User: The target is LYR motif-containing protein 2 from Polyphaga.

Target sequence: MMSKSPKHVYSLKHFILKGEVKNLYRQFLKTARQVPDKNYRDELKKWIQTDFRNNANTTDEYAIKMLIQNGKKSLQQLKISLNLAK

Starting binder sequence: SDDDQNMFNMQLFFLIMGALSFLIQRPKALSPEKVQELQKKIREARQKARRLAKKAKTKEERAAVLAEVKKDVAALKREIDREVAKALAARQ

A model of the two together, with the target as the first chain:
Amino acid sequence: MMSKSPKHVYSLKHFILKGEVKNLYRQFLKTARQVPDKNYRDELKKWIQTDFRNNANTTDEYAIKMLIQNGKKSLQQLKISLNLAK
Amino acid sequence: SDDDQNMFNMQLFFLIMGALSFLIQRPKALSPEKVQELQKKIREARQKARRLAKKAKTKEERAAVLAEVKKDVAALKREIDREVAKALAARQ
């Protein structure tokens, strides 16, 4: 059996990271629906869609990891702020 | 590269989201008119950040834009704090 960089190792790692970005995107959109002001809610939705769409082609593993880390912090802060505003 | 540009754009997005999150948690303390005024200032900060980001091509230029946006966000947060403090004092 030859020890090569199996395509499943390469593809699986990128697949998992891309899945996390997609989940983060969906969580941001879901959370943005809770913003009370309709006009700002609509603008925020468009901004989320634009910035995440531009990242759909990101291939660098380090860049994807940094995006995920920073995005999770930002999402958590947004969720907390929306709960406090109730 | 496209990856570096995308990361930079997302950093700016997350910085501005900080100002929005800060404002959202205080809507009951502020009048609707004041909230709309502050939301407009956040929108303007976002538009400025997008304009500056289009011009920034090097790591050094991008770092300068990040520093400028961080400064703008900090100023917005201070203004929100000041307006909340005024609104709370007026209720007492």

All structures and binding effects discussed here are computed, not measured.

The first trial changes binder Phe14 to Trp. The phenylalanine rests against target Phe28, Asn70, Gly71 and Ser74. How does the variant compare with the starting baseline?

Model: It probably underperforms the baseline. The variant cannot be placed reliably on the target, so its contacts are unknown. The larger indole may not fit where the phenyl ring sits.

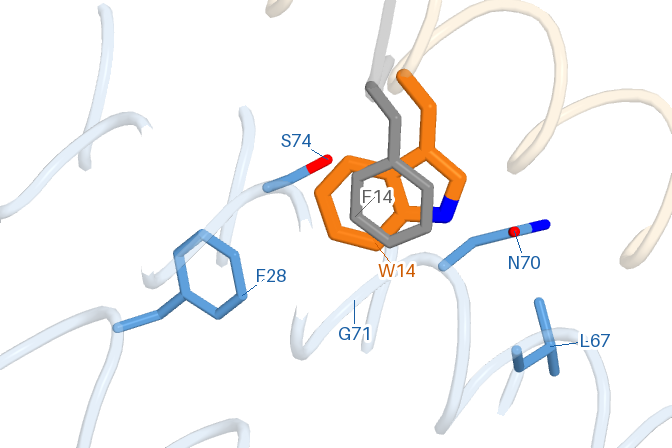
Binder Phe14 to Trp, with the old side chain gray, the new one orange, and target residues including Phe28, Asn70 and Ser74 blue. Here and below, any dashes link polar atoms that lie close in one sampled model; the text goes by what most predictions agree on, which may be fewer bonds.

User: Binder Asp3 touches target Thr58 and Asp60, and hydrogen bonds to Thr59 and the backbone of Thr59 and Asp60. What is the expected affinity change for Asp3 to Arg?

Model: A decrease, with no dependable bound structure. A short carboxylate suits hydrogen bonding to backbone amides, and arginine probably cannot take over that job at this target loop.

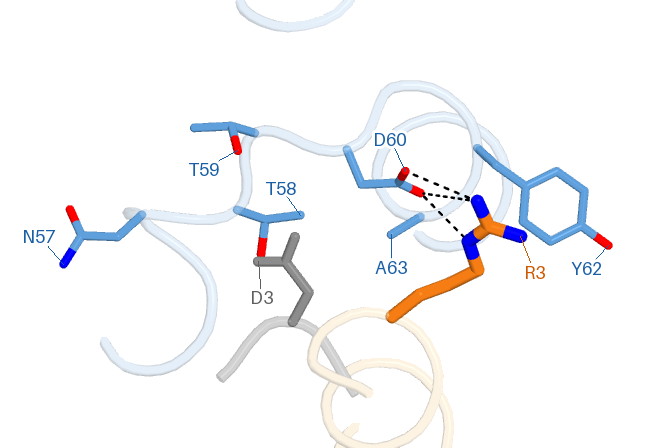
Binder Asp3 to Arg beside target Thr58, Thr59 and Asp60.

User: Judge binder Phe14 to His, again replacing the ring beside target Phe28 and Gly71. Does binding drop?

Model: No, it is predicted to hold steady, and the baseline keeps Phe14. Histidine touches target Lys73 and hydrogen bonds to Ser74, while binder Asp3, Asn6 and Met10 lose some packing. The new polar interaction may offset those losses.

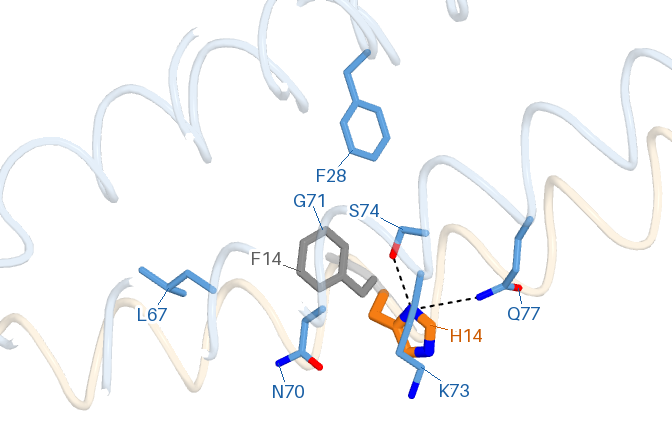
Binder Phe14 to His near target Phe28, Lys73 and Ser74.

User: Binder Gln25 hydrogen bonds to target Ser81 and lies against both it and Leu84. How does Gln25 to His fare?

Model: It probably falls short of the baseline. No trustworthy placement emerges, but a rigid ring may be harder to accommodate against this target helix than a flexible glutamine.

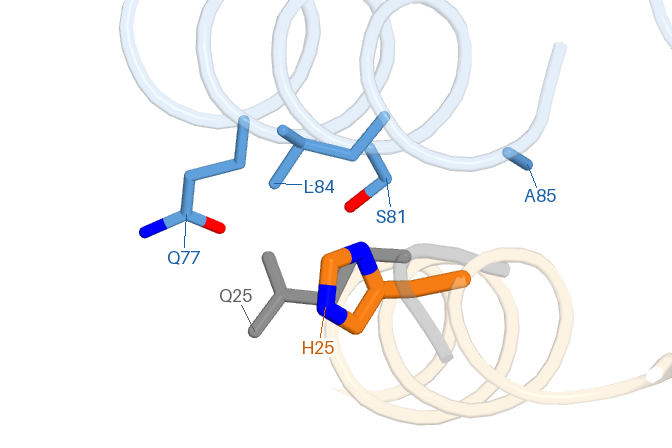
Binder Gln25 to His facing target Ser81 and Leu84.

User: Ile42, on the binder's second helix, only grazes target Tyr40. What affinity change is expected from Ile42 to Leu?

Model: None to speak of, so Ile42 stays. Leucine makes fuller contact with target Tyr40, but trading such similar hydrophobic side chains apparently adds little.

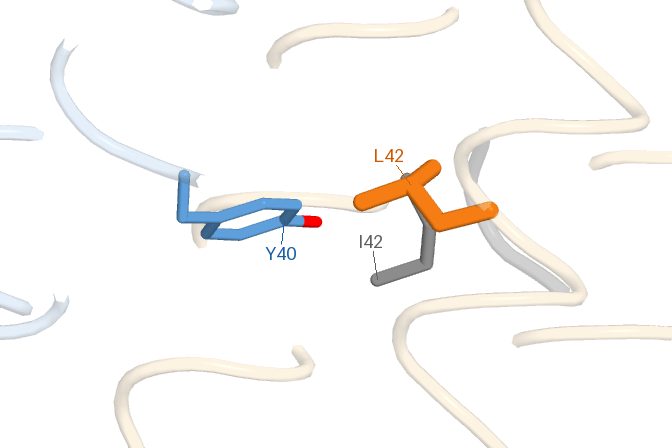
Binder Ile42 to Leu next to target Tyr40.

User: Binder Met7 contacts target Ala63 and Met66, and binder Arg46 lies against target Trp47. Does binding drop with Met7 to Trp plus Arg46 to Phe?

Model: Yes, predicted binding drops, and the bound arrangement is uncertain. Tryptophan could crowd the target helix, or phenylalanine could lack the reach and charge needed at position 46. The effects cannot be separated here.

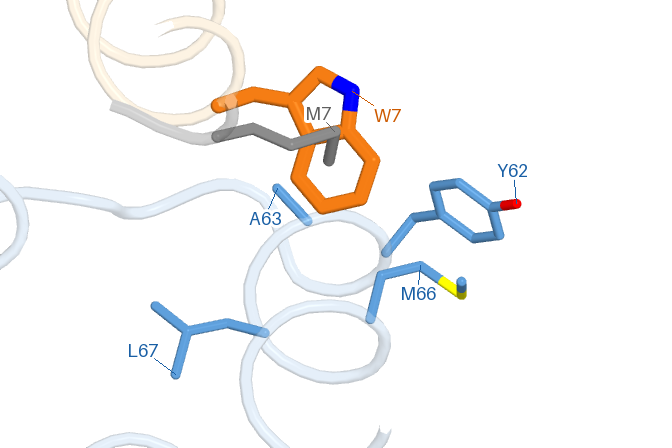
Binder Met7 to Trp near target Tyr62, Ala63 and Met66.

User: Binder Phe13 nestles among target Phe28, Trp47, Ile48 and Asp51. Evaluate Phe13 to Leu against the baseline.

Model: It probably does worse. There are no reliable new contacts to inspect. Leucine is still hydrophobic, but may be too small to cover the surface that the flat aromatic ring spans.

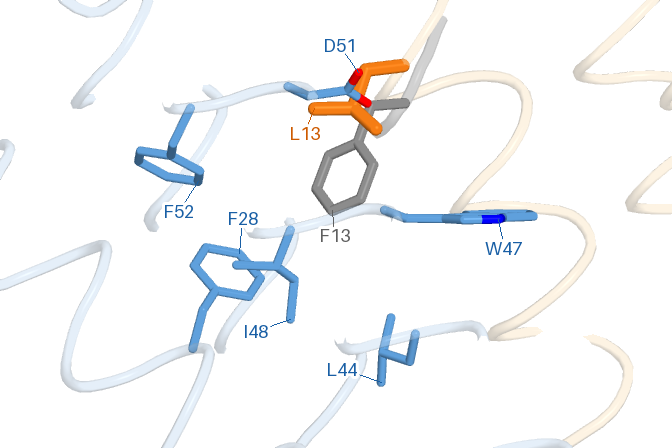
Binder Phe13 to Leu among target Phe28, Trp47, Ile48 and Asp51.

User: What should happen to affinity with binder Met7 to Gln, replacing the side chain against target Ala63 and Met66?

Model: A decrease is predicted, without a clear binding position. Glutamine has roughly methionine's length, so the likely problem is putting a polar amide on a nonpolar patch.

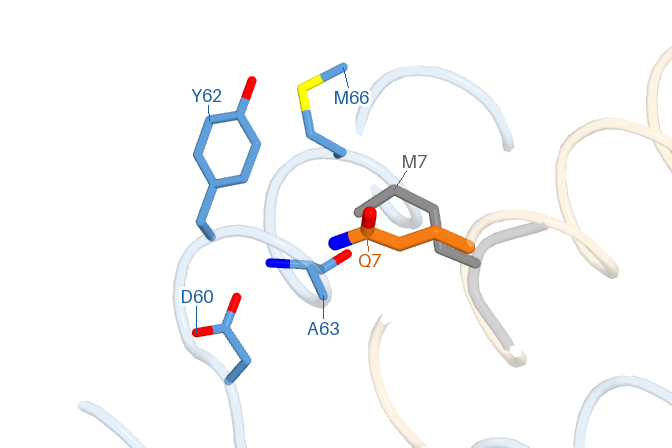
Binder Met7 to Gln, with the variant laid onto the earlier design's pose, near target Ala63 and Met66.

User: Binder Ile24 sits against target Ser81 and Leu82. Does Ile24 to Gln weaken binding?

Model: Yes, computed binding weakens, so the starting design remains the baseline. The variant's placement is unresolved, but burying an amide beside target Leu82 could cost hydrogen bonds to water without replacing them.

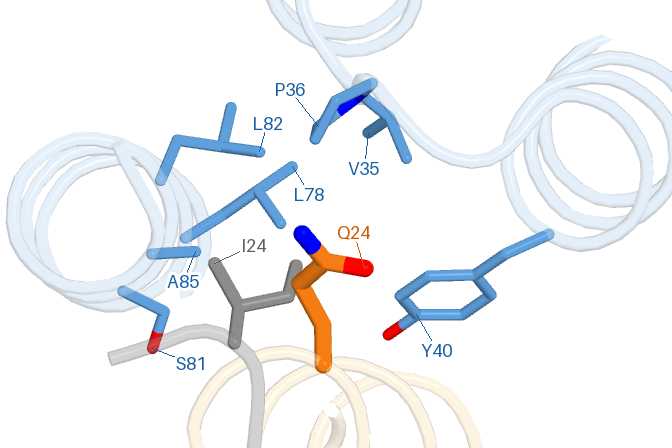
Binder Ile24 to Gln near target Tyr40, Ser81 and Leu82.

User: How does binder Gln25 to Ala compare, given the glutamine's hydrogen bond to target Ser81 and its contact with Leu84?

Model: It probably outperforms the baseline, and Ala25 is carried forward. Alanine still touches target Ser81, but loses the hydrogen bond and the Leu84 contact. Together with the histidine result, this suggests that a small, helix-favoring residue is worth more here than that bond.

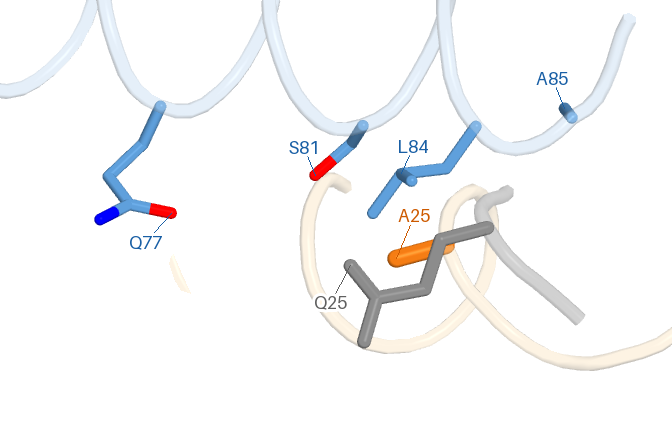
Binder Gln25 to Ala facing target Ser81 and Leu84.

User: Binder Ser21 touches target Gln77 and has a backbone hydrogen bond with target Ser81. What is the expected affinity change for Ser21 to Ala?

Model: A decrease, so Ser21 stays. The backbone bond survives, but the contact with target Gln77 disappears. Serine's hydroxyl may suit this partly polar surface, at least in the current baseline.

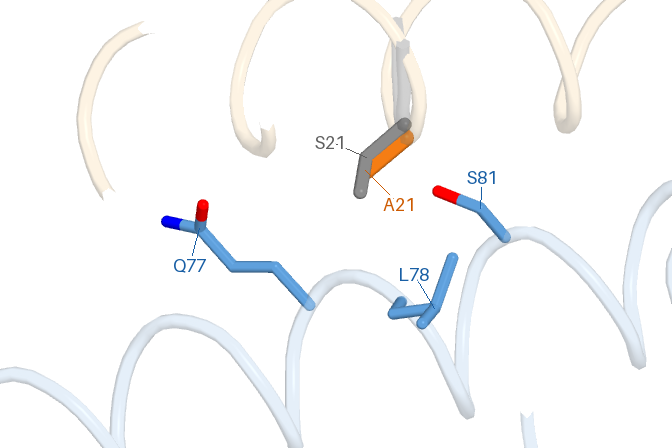
Binder Ser21 to Ala beside target Gln77, Leu78 and Ser81.

User: Binder Pro27 touches target Ala85 in the starting design but has no consistent partner in the baseline. Judge Pro27 to Gln: does binding fall?

Model: No, predicted binding climbs sharply, and Gln27 joins the baseline. Glutamine only brushes target Pro36 and Ala85, so its contacts do not explain the gain. Proline restricts the backbone and lacks an amide hydrogen, and removing it may let the end of the binder's first helix settle more favorably.

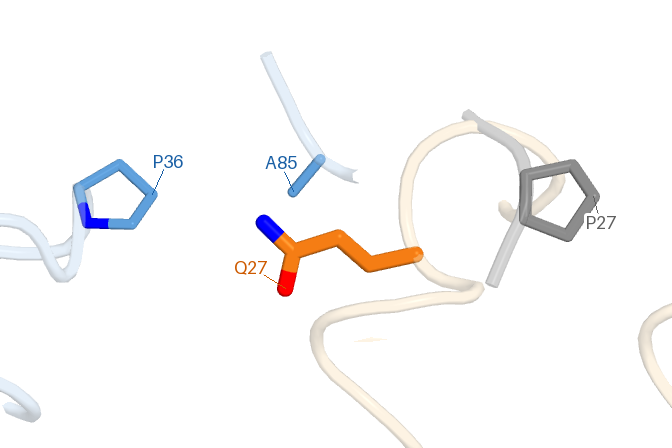
Binder Pro27 to Gln near target Pro36 and Ala85, with the old binder laid onto the new pose.

User: Binder Leu20 contacts target Tyr40 and Leu44, and binder Gln39 also meets that tyrosine. Evaluate Leu20 to Ala together with Gln39 to Arg.

Model: The pair probably beats the baseline, and both changes are kept. Arg39 stays against target Tyr40 and adds a salt bridge to Asp37, while Ala20 only skims the leucine's former partners.

Elsewhere, binder Ile24 reaches target Tyr40, binder Ala25 meets target Leu84, and binder Lys28 hydrogen bonds to the backbone of target Ala85. Binder Asn6, Met7 and Met17 lose contacts with target Asn54, Ala63 and Leu78, respectively. The charge pair, a closer fit or both could account for the gain.

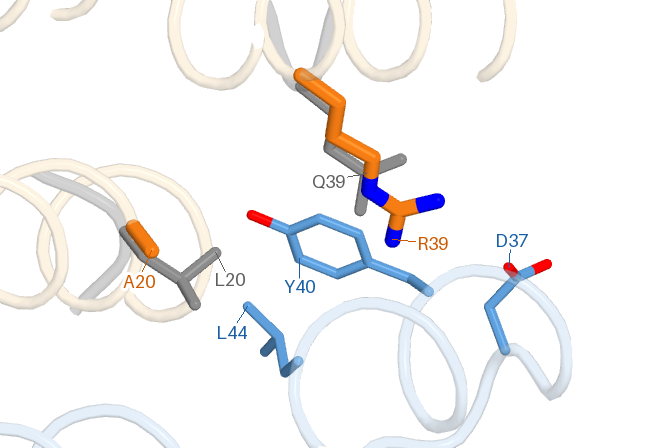
Binder Gln39 to Arg and Leu20 to Ala with target Asp37, Tyr40 and Leu44.

User: Binder Asn6 touches target Asn55 and hydrogen bonds to Thr58. Binder Ser21 now rests on target Leu78, keeping its backbone bond with Ser81. What affinity change is expected from Asn6 to Ser plus Ser21 to Ala?

Model: Essentially none, and neither change is kept. Ser6 retains target Asn55 but loses the Thr58 bond. Ala21 keeps its backbone bond and touches target Gln77 and Leu78, while binder Met7 regains target Ala63. Since Ser21 to Ala alone is unfavorable on an earlier baseline, either the new surroundings tolerate it or Ser6 compensates.

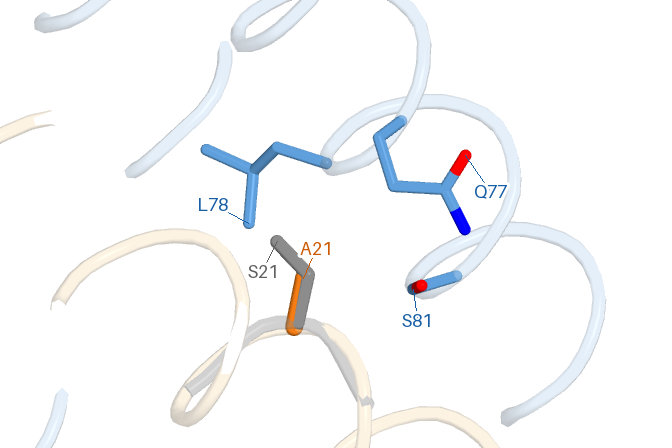
Binder Ser21 to Ala near target Gln77, Leu78 and Ser81.

User: Binder Phe13 now contacts target Trp47, Ile48, Asp51 and Phe52, while binder Arg39 pairs with target Asp37 and touches Tyr40. Does binding drop with Phe13 to Ile plus Arg39 to Met?

Model: Yes, the predicted drop is large. Ile13 keeps only target Asp51, and Met39 touches target Tyr40 and Trp47 but cannot form the salt bridge. Binder Met17 gains target Phe28, while binder Met10 loses target Asp51. Lost aromatic packing would agree with the Phe13 to Leu result, but the lost charge may also matter.

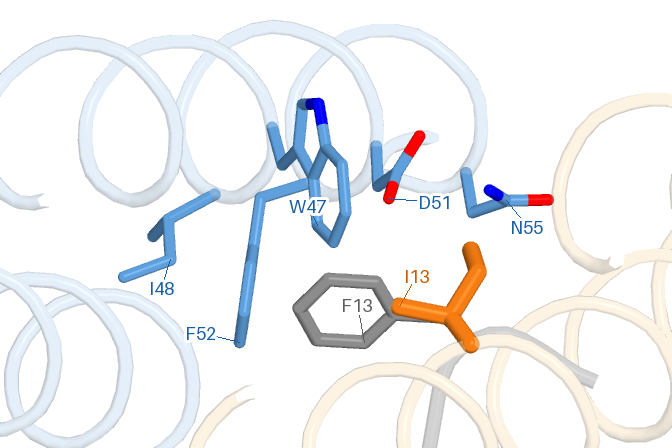
Binder Phe13 to Ile among target Trp47, Ile48, Asp51 and Phe52.

User: Evaluate binder Asn6 to Leu, replacing the amide that touches target Asn55 and bonds to Thr58.

Model: It probably underperforms the baseline. Leucine contacts target Asn55, Thr58 and Leu67, and binder Met7 regains target Ala63, but the hydrogen bond is gone. Serine also loses that bond with no net penalty in its paired trial, so the trouble may be hydrophobic bulk in a polar spot.

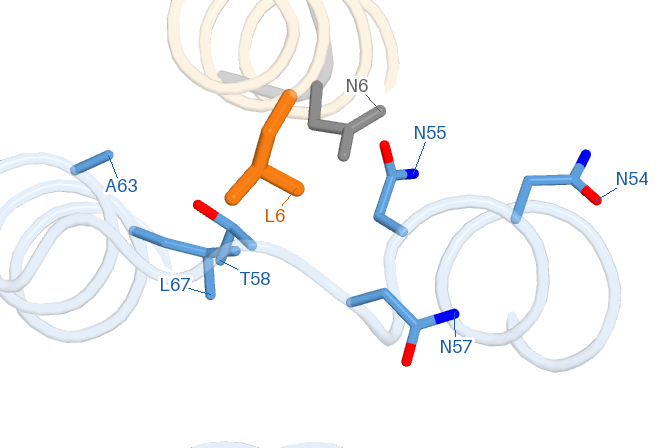
Binder Asn6 to Leu beside target Asn55, Thr58 and Leu67.

User: Binder Ile24 lies against target Tyr40, Ser81 and Leu82. What is the expected effect of Ile24 to Val on affinity?

Model: Little or none, so Ile24 stays. Valine keeps the same partners. Binder Met7 and Phe14 gain contacts with target Ala63 and Phe52, respectively, and binder Ala20 gains a backbone hydrogen bond with target Tyr40. Given the glutamine result, a branched hydrophobic side chain seems to matter more than its exact size.

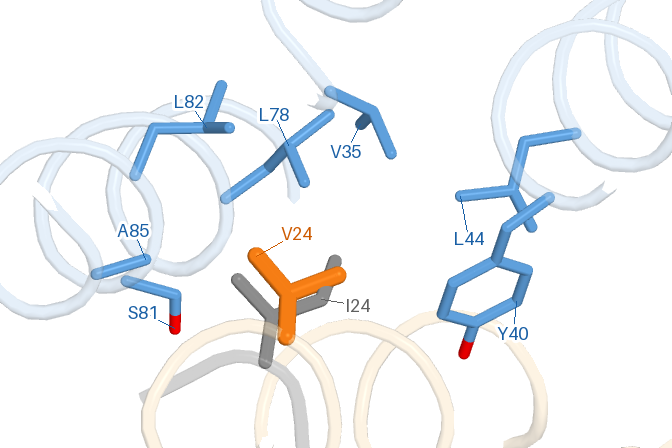
Binder Ile24 to Val near target Tyr40, Ser81 and Leu82.

User: Which design comes out best, and what does this target want from a binder?

Model: The best carries Leu20 to Ala, Gln25 to Ala, Pro27 to Gln and Gln39 to Arg, and is predicted to bind far better than the start.

Final binder sequence: SDDDQNMFNMQLFFLIMGAASFLIARQKALSPEKVQELRKKIREARQKARRLAKKAKTKEERAAVLAEVKKDVAALKREIDREVAKALAARQ

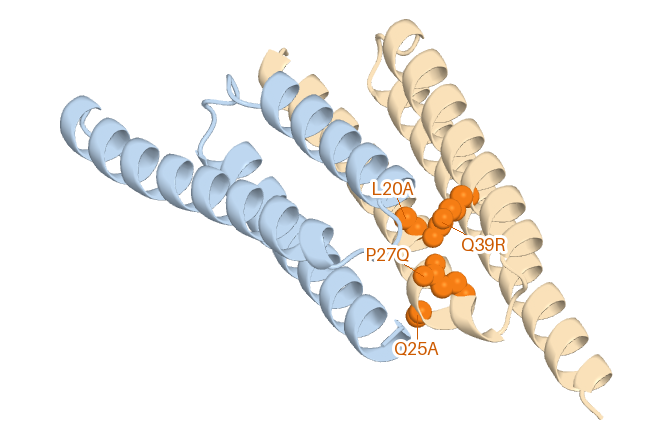
The whole final complex, with the target pale blue, the binder pale orange and side chains that differ from the start as orange spheres.

The predictions favor a hydrophobic stripe along the binder's first helix, formed by Met7, Met10, Phe13, Phe14, Ile16, Met17 and Ile24. Position 13 appears to need its aromatic ring beside target Trp47, whereas 14 tolerates histidine and 24 tolerates valine.

Polar contacts flank that stripe. Binder Asp3 and Asn6 hydrogen bond to the target loop around Thr58, and binder Lys28 to the backbone of target Ala85 and Lys86. From the second helix, binder Arg39 pairs with target Asp37, binder Arg43 with target Glu43, and binder Arg46 and Arg50 with target Asp51.

The predictions also favor small binder residues facing target Ser81, with serine at 21 and alanine at 25, and strongly prefer glutamine to proline at 27. Ala20 and Arg39 are supported as a pair. The binder changes they disfavor are arginine at 3, leucine at 6, glutamine at 7 or 24, an aliphatic side chain at 13, tryptophan at 14 and histidine at 25.